Binder design against a Mesorhizobium HicB family antitoxin

The target, a type II toxin-antitoxin system HicB family antitoxin from Mesorhizobium: MAGYRINVEPDDNGTLLITCPQLPIVVTFAEDEQGVRQHAVDAIETALASMIDDGEDVPRPDGQPGLVIDLPALTWLKLNLYWSLRDADITRAELARRLDWKRESVDRLFRLDHRSRLEQLEAAFSALGRTVEVDIRVAA

The starting design, an 80-residue minibinder: GRELRKKFWKLLMEFNAVAQEPEEPPSEEQIRRVEELYEEILEVAEEIFEKFPDDEDLVEFVEHNGIAAEAALRRLMRRR

Predicted starting complex, target first:
Amino acid sequence: MAGYRINVEPDDNGTLLITCPQLPIVVTFAEDEQGVRQHAVDAIETALASMIDDGEDVPRPDGQPGLVIDLPALTWLKLNLYWSLRDADITRAELARRLDWKRESVDRLFRLDHRSRLEQLEAAFSALGRTVEVDIRVAA
Amino acid sequence: GRELRKKFWKLLMEFNAVAQEPEEPPSEEQIRRVEELYEEILEVAEEIFEKFPDDEDLVEFVEHNGIAAEAALRRLMRRR
Repeated sequence: MAGYRINVEPDDNGTLLITCPQLPIVVTFAEDEQGVRQHAVDAIETALASMIDDGEDVPRPDGQPGLVIDLPALTWLKLNLYWSLRDADITRAELARRLDWKRESVDRLFRLDHRSRLEQLEAAFSALGRTVEVDIRVAA
Repeated sequence: GRELRKKFWKLLMEFNAVAQEPEEPPSEEQIRRVEELYEEILEVAEEIFEKFPDDEDLVEFVEHNGIAAEAALRRLMRRR
């Protein structure tokens, strides 16, 4: 549900080249099909982290058919928080004020490599007028 | 090692964006830029391996992405 489409192409040396149409800076490879998910997720998360650190717009998944690689749930929540904050046109300083938190605590919510607590993410969404709902599906 | 990692990543992002331009066949300008960026990537990678050989996570990051960049370059050259 929560991820970007990837393209997987065999290379001359038997490896698999992985690209992401919506995130052109994502280029990686896997030794075989078993490694595709892990390397795609790693590359996508690295690119997203760089974009968030630079304050860039991050394209939302466009819903086009294809091989979609779901992101880890924590990454997906943080990405949605980033979109929610930008949609609300609220600064991180204002969010920190609403929550009565130090600015640093808000900044960590947007670091994809930080293991933020779920309760902190829920509080931040609530301060932006949002509610987190979880839907667990049978694996395809 | 964070400064060199950032330099490597910046070069890689620019390389990937140019290498993924959809023009077919690739223009002479696209090829020239990709080759130039690839050489810069290799120079920074060599500096990282020289200065931080014991930083296993950094070395692995640079090695993996270097292989991916080479694969993207080969793909582009096959389209010529």

The site spanned the target's strands and a neighbouring helix. The binder's first helix lay against target Ile25 and Val27 and the helical residues Thr46, Ala47 and Ser50. Its third helix crossed target strand residues Val27, Thr28, Phe29 and Leu17, reaching an acidic patch formed by target Glu9, Asp11 and Asp12.

All structures and outcomes here came from comparing computed models, and none was measured. Each round edited the binder's running best, which was replaced only when the new design was favored.

Round 1. Phe61Lys, Asn65Thr and Ile67Ser were made together in the third helix. Phe61 had no consistent partner, Asn65 grazed target Val27, and Ile67 rested on target Phe29. The calculation strongly disfavored the set. No reliable arrangement of the complex emerged; lost hydrophobic contact with Phe29 may have contributed, but the edits could not be separated.

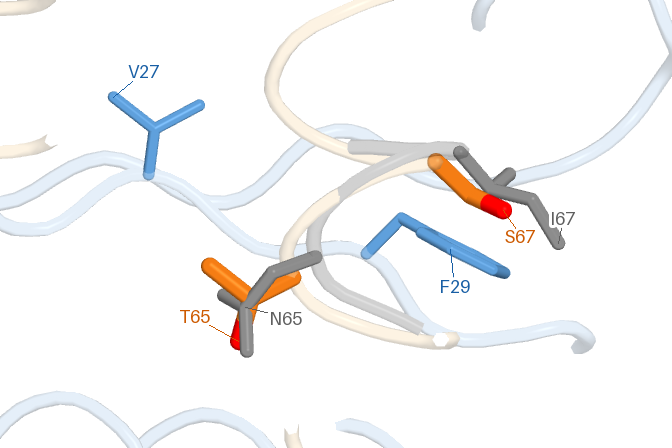
Ile67Ser and Asn65Thr near target Val27 and Phe29, with old side chains in gray, new ones in orange and target residues in blue. Throughout, dashed lines are the polar contacts of just the one model drawn; a bond that most other predictions lack is treated as absent in the text.

Round 2. Asn16Tyr replaced a first-helix residue that touched target Ile25 and Val27 and hydrogen-bonded to the Ile25 backbone. It was disfavored by a wide margin. The binder could not be placed with confidence, so no contacts were available to explain why this design did not accommodate the ring.

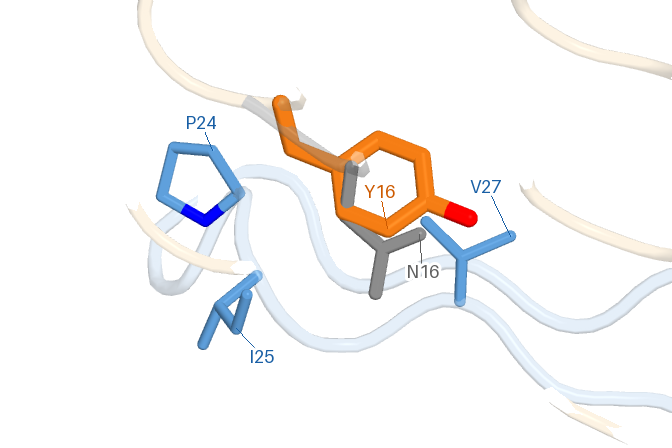
Asn16Tyr beside target Pro24, Ile25 and Val27.

Round 3. His64Tyr enlarged a third-helix ring that hydrogen-bonded to target Thr28 and lay against target Phe29 and His39. The calculation heavily disfavored it. The binder's position was again uncertain, leaving the cause open.

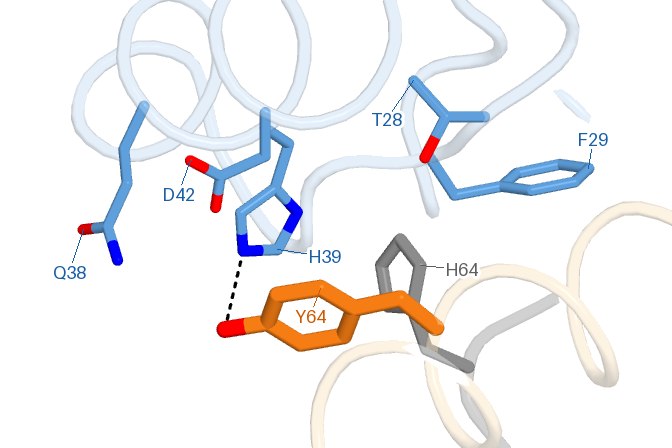
His64Tyr with target Thr28, Phe29, Gln38, His39 and Asp42.

Round 4. His64Tyr was combined with Ala71Lys and Ala72Met, farther along the same helix. The alanines had only brushed the target, Ala71 at Asp11 and Leu17, and Ala72 at Leu17 and Val27. This combination was favored and became the running best. Tyr64 hydrogen-bonded to target Thr28, His39 and the Phe29 backbone. Lys71 formed a salt bridge with target Asp11, hydrogen-bonded to Thr15 and lay along Phe29, while Met72 covered target Val27. Among other shifts, binder Gln20 traded its contact with target Val27 for a hydrogen bond to the Pro24 backbone. Since the tyrosine alone had fared badly, one or both of the longer side chains probably anchored the helix where the ring could be useful.

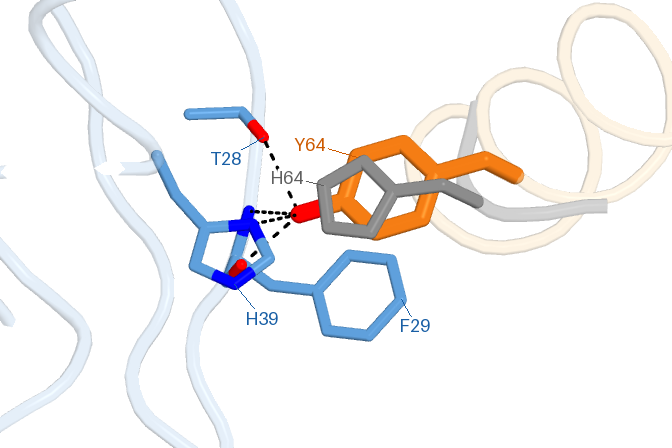
His64Tyr among target Thr28, Phe29 and His39.

Round 5. Ile67Tyr, Arg74Trp and Arg75Tyr put aromatic rings along the third helix. In the running best, Ile67 touched target Phe29, Arg74 paired with target Asp12, and Arg75 paired with target Glu9 while resting on Leu17. The result was strongly disfavored, with no dependable model of the complex. Removing positive charges opposite the acidic patch was a plausible cause, as was the added bulk.

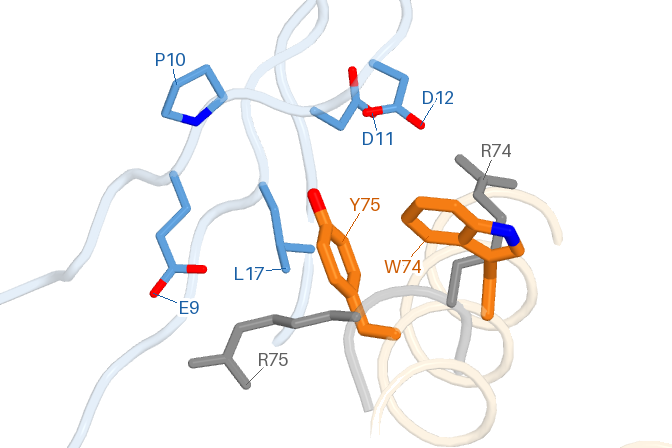
Arg75Tyr and Arg74Trp near target Glu9, Pro10, Asp11, Asp12 and Leu17.

Round 6. Arg75Gln put a neutral amide in place of the arginine that met target Glu9 and Leu17. The calculation disfavored the edit. Glutamine still reached Leu17 but lost Glu9, suggesting that the charge pair mattered.

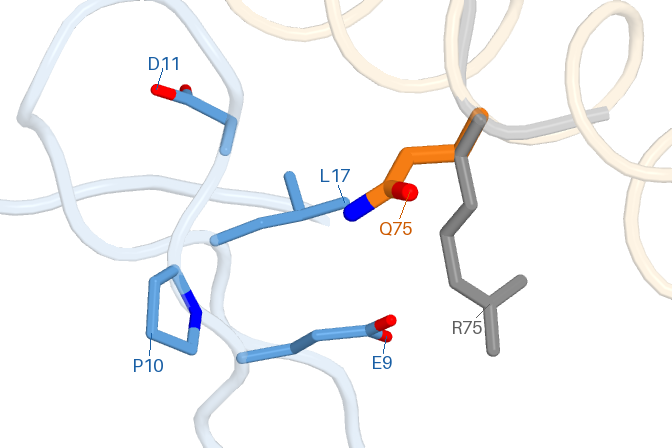
Arg75Gln with target Glu9, Pro10, Asp11 and Leu17.

Round 7. Ile67Met, Met72Gln and Arg78His changed the binder residues that, respectively, leaned on target Phe29, covered Val27 and formed a salt bridge with Asp12. Together they were heavily disfavored. The binder had no trustworthy placement, and although a polar amide may suit Val27 less well than methionine does, no single edit could be blamed.

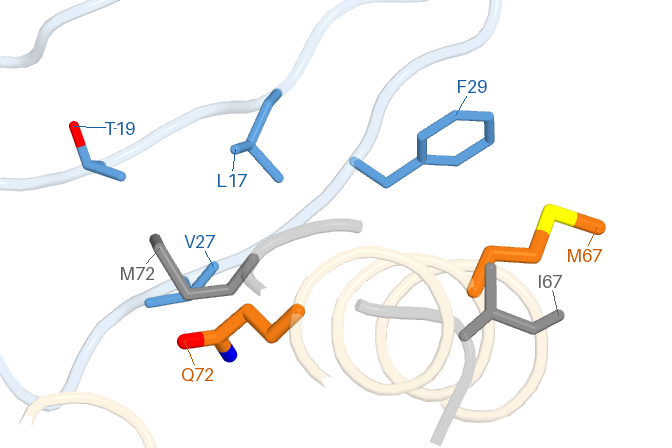
Met72Gln and Ile67Met beside target Leu17, Thr19, Val27 and Phe29.

Round 8. Met13Lys introduced a charge on the first helix, where methionine had rested on target Ile25. The calculation favored it, and it was carried forward. Lysine kept the Ile25 contact and added a salt bridge to target Glu56, although binder Tyr64 lost its packing against target His39. The likely advantage was that lysine offered both a hydrocarbon stem for the isoleucine and a charged tip for the nearby acid.

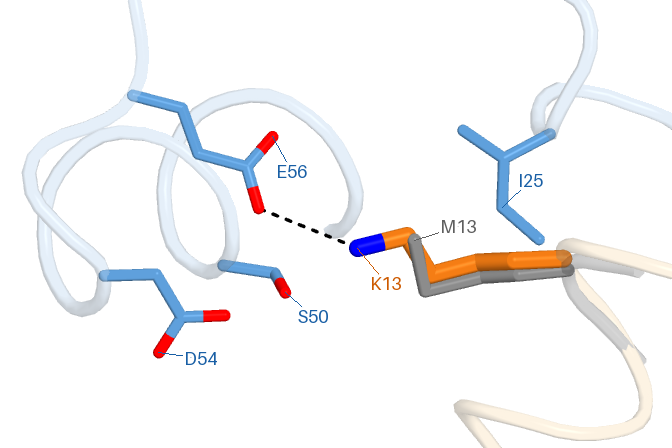
Met13Lys with target Ile25, Ser50, Asp54 and Glu56.

Round 9. Lys13Asn, Ile67Val and Lys71Thr shortened three side chains. Lys13 had engaged target Ile25 and Glu56, Ile67 target Phe29, and Lys71 target Asp11, Thr15, Leu17 and Phe29. The design was disfavored by a large margin. Asn13 found the Ile25 backbone and Thr71 still touched Phe29, but both lysine salt bridges vanished, and binder Val67 and Tyr64 lost their hold on Phe29. The cost may have been shared among these losses.

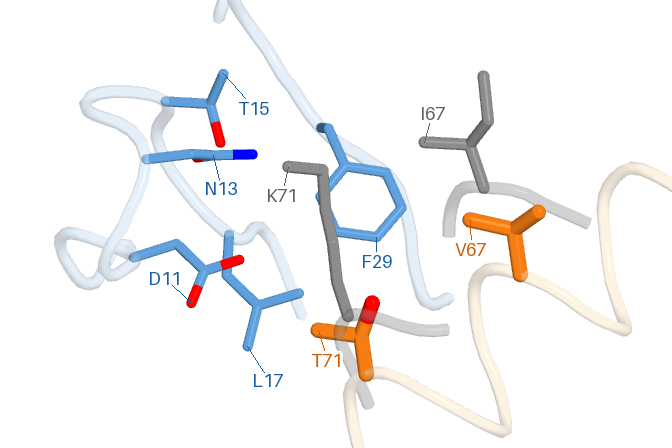
Lys71Thr and Ile67Val near target Asp11, Asn13, Thr15, Leu17 and Phe29.

Round 10. Trp9Phe altered the first-helix ring that lay across target Ile25, Thr46 and Ser50 and hydrogen-bonded to the serine. This was disfavored by the calculation. Phenylalanine touched the same residues but had no ring NH to donate, so the missing hydrogen bond, perhaps with the smaller surface, probably explained the drop.

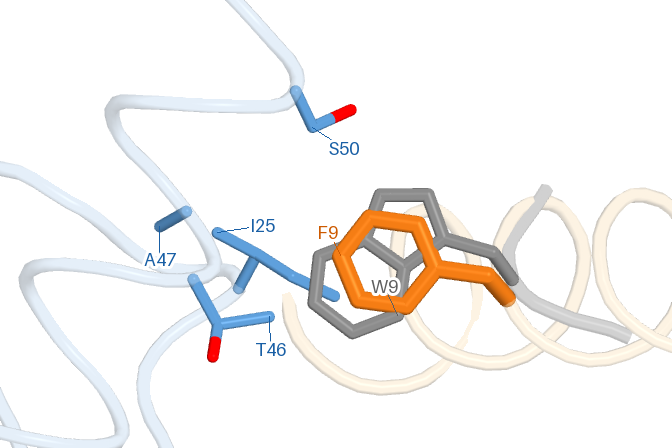
Trp9Phe beside target Ile25, Thr46, Ala47 and Ser50.

Round 11. Trp9Ala cut the same tryptophan, spanning target Ile25, Thr46 and Ser50, back to a methyl group. The calculation strongly disfavored it. Alanine made no lasting contact with the target, and the steeper fall than with phenylalanine suggested that the ring's packing mattered beyond its hydrogen bond.

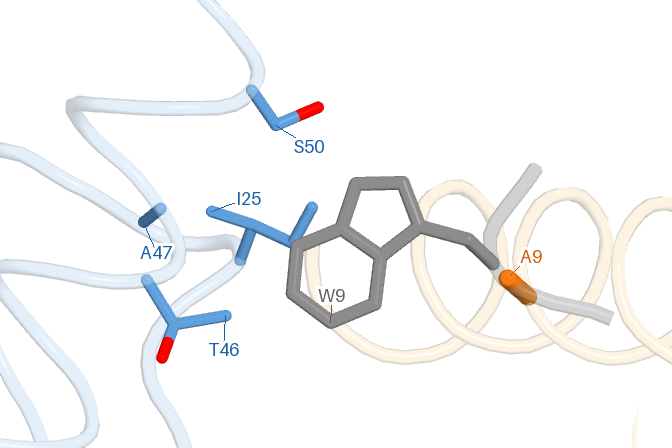
Trp9Ala with target Ile25, Thr46, Ala47 and Ser50.

Round 12. Lys71His exchanged the lysine that paired with target Asp11, hydrogen-bonded to Thr15 and lay over Leu17 and Phe29. It proved heavily disfavored. Histidine touched Phe29 and hydrogen-bonded to Asp11, but the salt bridge and the Thr15 and Leu17 contacts were gone. Binder Arg74 and Arg78 picked up Asp11 without making up the loss, which pointed to a need for reach and charge at position 71 itself.

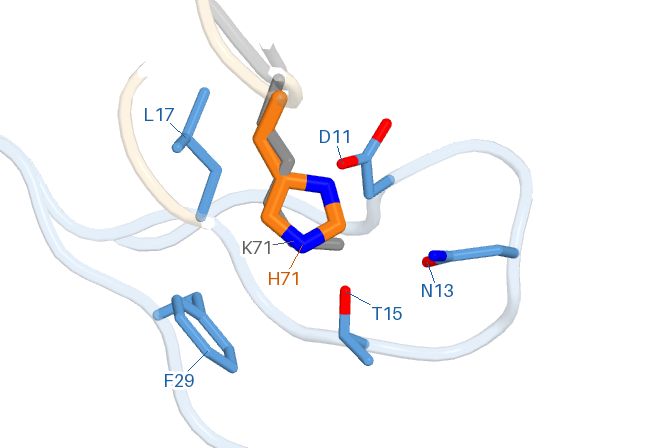
Lys71His among target Asp11, Asn13, Thr15, Leu17 and Phe29.

Round 13. Arg75Met placed a long, uncharged chain where arginine had paired with target Glu9 and touched Leu17. The calculation disfavored the swap. Methionine lay against both residues without the salt bridge, so, as with glutamine, the missing charge was the likely cause.

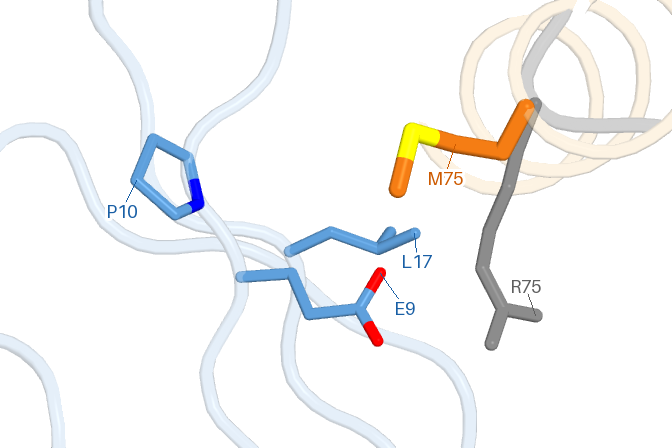
Arg75Met near target Glu9, Pro10 and Leu17.

Round 14. Arg78Tyr, near the end of the third helix, replaced an arginine that lay against target Asp12 in a salt bridge. The edit was disfavored. Tyrosine stayed in contact and hydrogen-bonded to Asp12, but a neutral hydroxyl was apparently a poorer partner for this acidic loop.

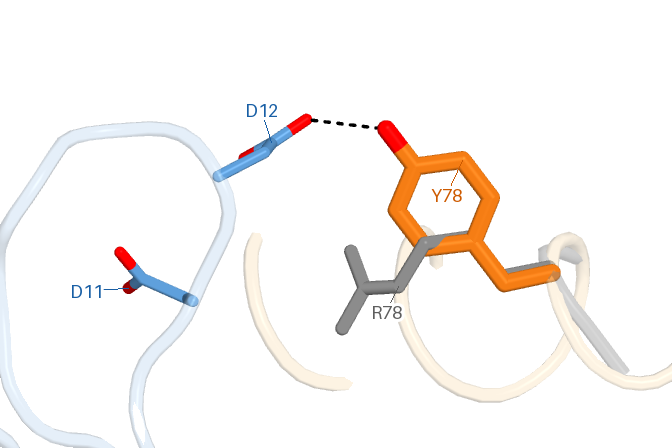
Arg78Tyr beside target Asp11 and Asp12.

Round 15. Ala68Lys lengthened a third-helix side chain that sat against target Val27 and Phe29. The calculation disfavored it by a wide margin. Lysine lay on target Thr28 instead, and binder Tyr64 lost its hydrogen bonds to Thr28 and the Phe29 backbone, along with its packing on Phe29. Probably there was too little room, and the larger residue displaced the helix.

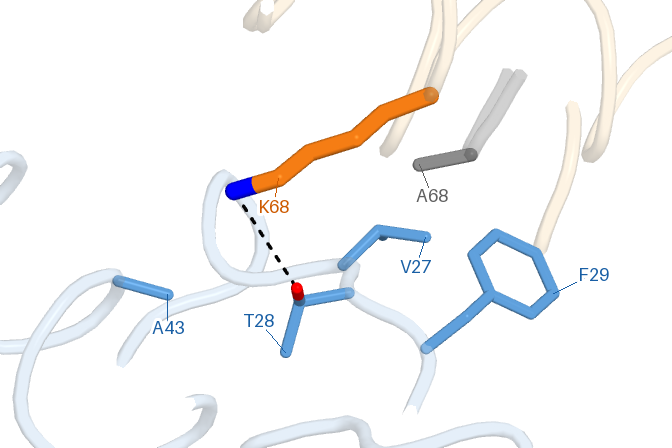
Ala68Lys with target Val27, Thr28, Phe29 and Ala43.

Round 16. Arg74Lys kept the positive charge of a residue paired with target Asp12. The calculation was essentially indifferent, and the running best retained arginine. Lysine found no stable partner, implying that this salt bridge added little, perhaps because binder Arg78 also engaged Asp12.

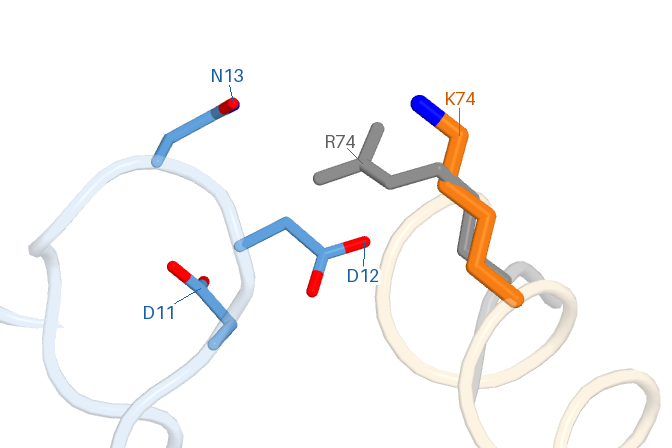
Arg74Lys near target Asp11, Asp12 and Asn13.

Round 17. Trp9Leu substituted a branched aliphatic chain for the ring on target Ile25, Thr46 and Ser50. It was strongly disfavored. Leucine only skimmed Ile25 and Ser50, and new contacts from binder Lys6 to target Asp54 and from binder Phe61 to target Thr46 did not compensate. Hydrophobicity alone seemed insufficient without a broad ring.

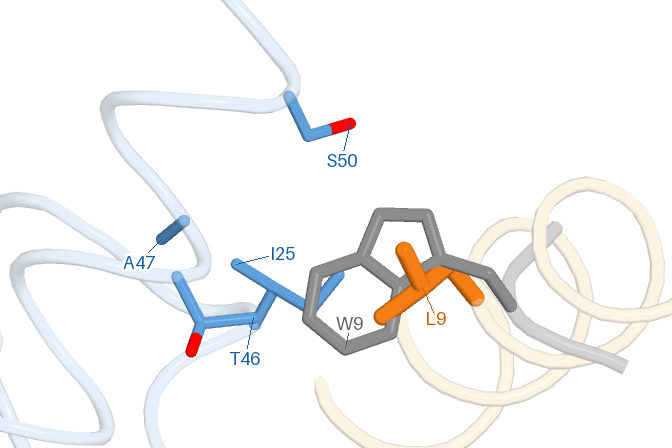
Trp9Leu beside target Ile25, Thr46, Ala47 and Ser50.

Round 18. Asn16Tyr, the edit from round 2, was made in the current running best, where the asparagine hydrogen-bonded to the backbone of target Ile25 and touched Val27. This time the calculation favored it, and it was kept. Tyrosine gave up the hydrogen bond and lay against both Ile25 and Val27, a hydrophobic surface that plausibly suited its ring. The edits adopted in between may have steadied the binder enough to allow this trade, although the contacts alone did not explain the reversal.

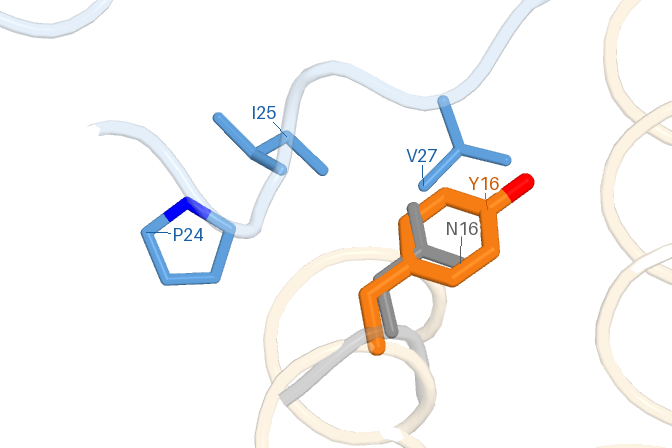
Asn16Tyr with target Pro24, Ile25 and Val27.

The best design overall carried Met13Lys, Asn16Tyr, His64Tyr, Ala71Lys and Ala72Met. The calculation strongly favored it over the start, and its interface was predicted with confidence.

Its sequence: GRELRKKFWKLLKEFYAVAQEPEEPPSEEQIRRVEELYEEILEVAEEIFEKFPDDEDLVEFVEYNGIAAEKMLRRLMRRR

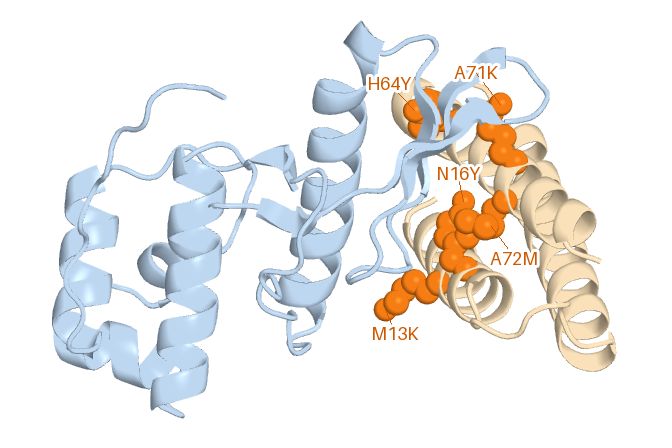
The whole final complex, with the target in pale blue, the binder in pale orange and side chains that differ from the start as orange spheres.

On the binder's first helix, the predictions favored a large aromatic hydrogen-bond donor at position 9, facing target Ile25, Thr46 and Ser50. Phenylalanine fell short of tryptophan there, and leucine and alanine fell much further. They also favored lysine at 13, spanning target Ile25 and Glu56, and, with the other adopted edits in place, tyrosine at 16 over target Ile25 and Val27.

On the third helix, the favored arrangement covered target Val27 and Phe29 with binder Tyr64, Ile67, a small Ala68 and Met72, though the separate contributions of Ile67 and Met72 were not isolated. Long, positively charged side chains were preferred opposite the acidic patch: Lys71 for target Asp11, Arg75 for target Glu9 and Arg78 for target Asp12. Position 74 accepted either arginine or lysine. The predictions argued against neutral replacements at 71, 75 and 78, shrinking position 9 and crowding position 68. They also warned against judging an edit in only one setting, since the tyrosines at 16 and 64 were each strongly disfavored alone in the starting design, yet both belonged to the best one.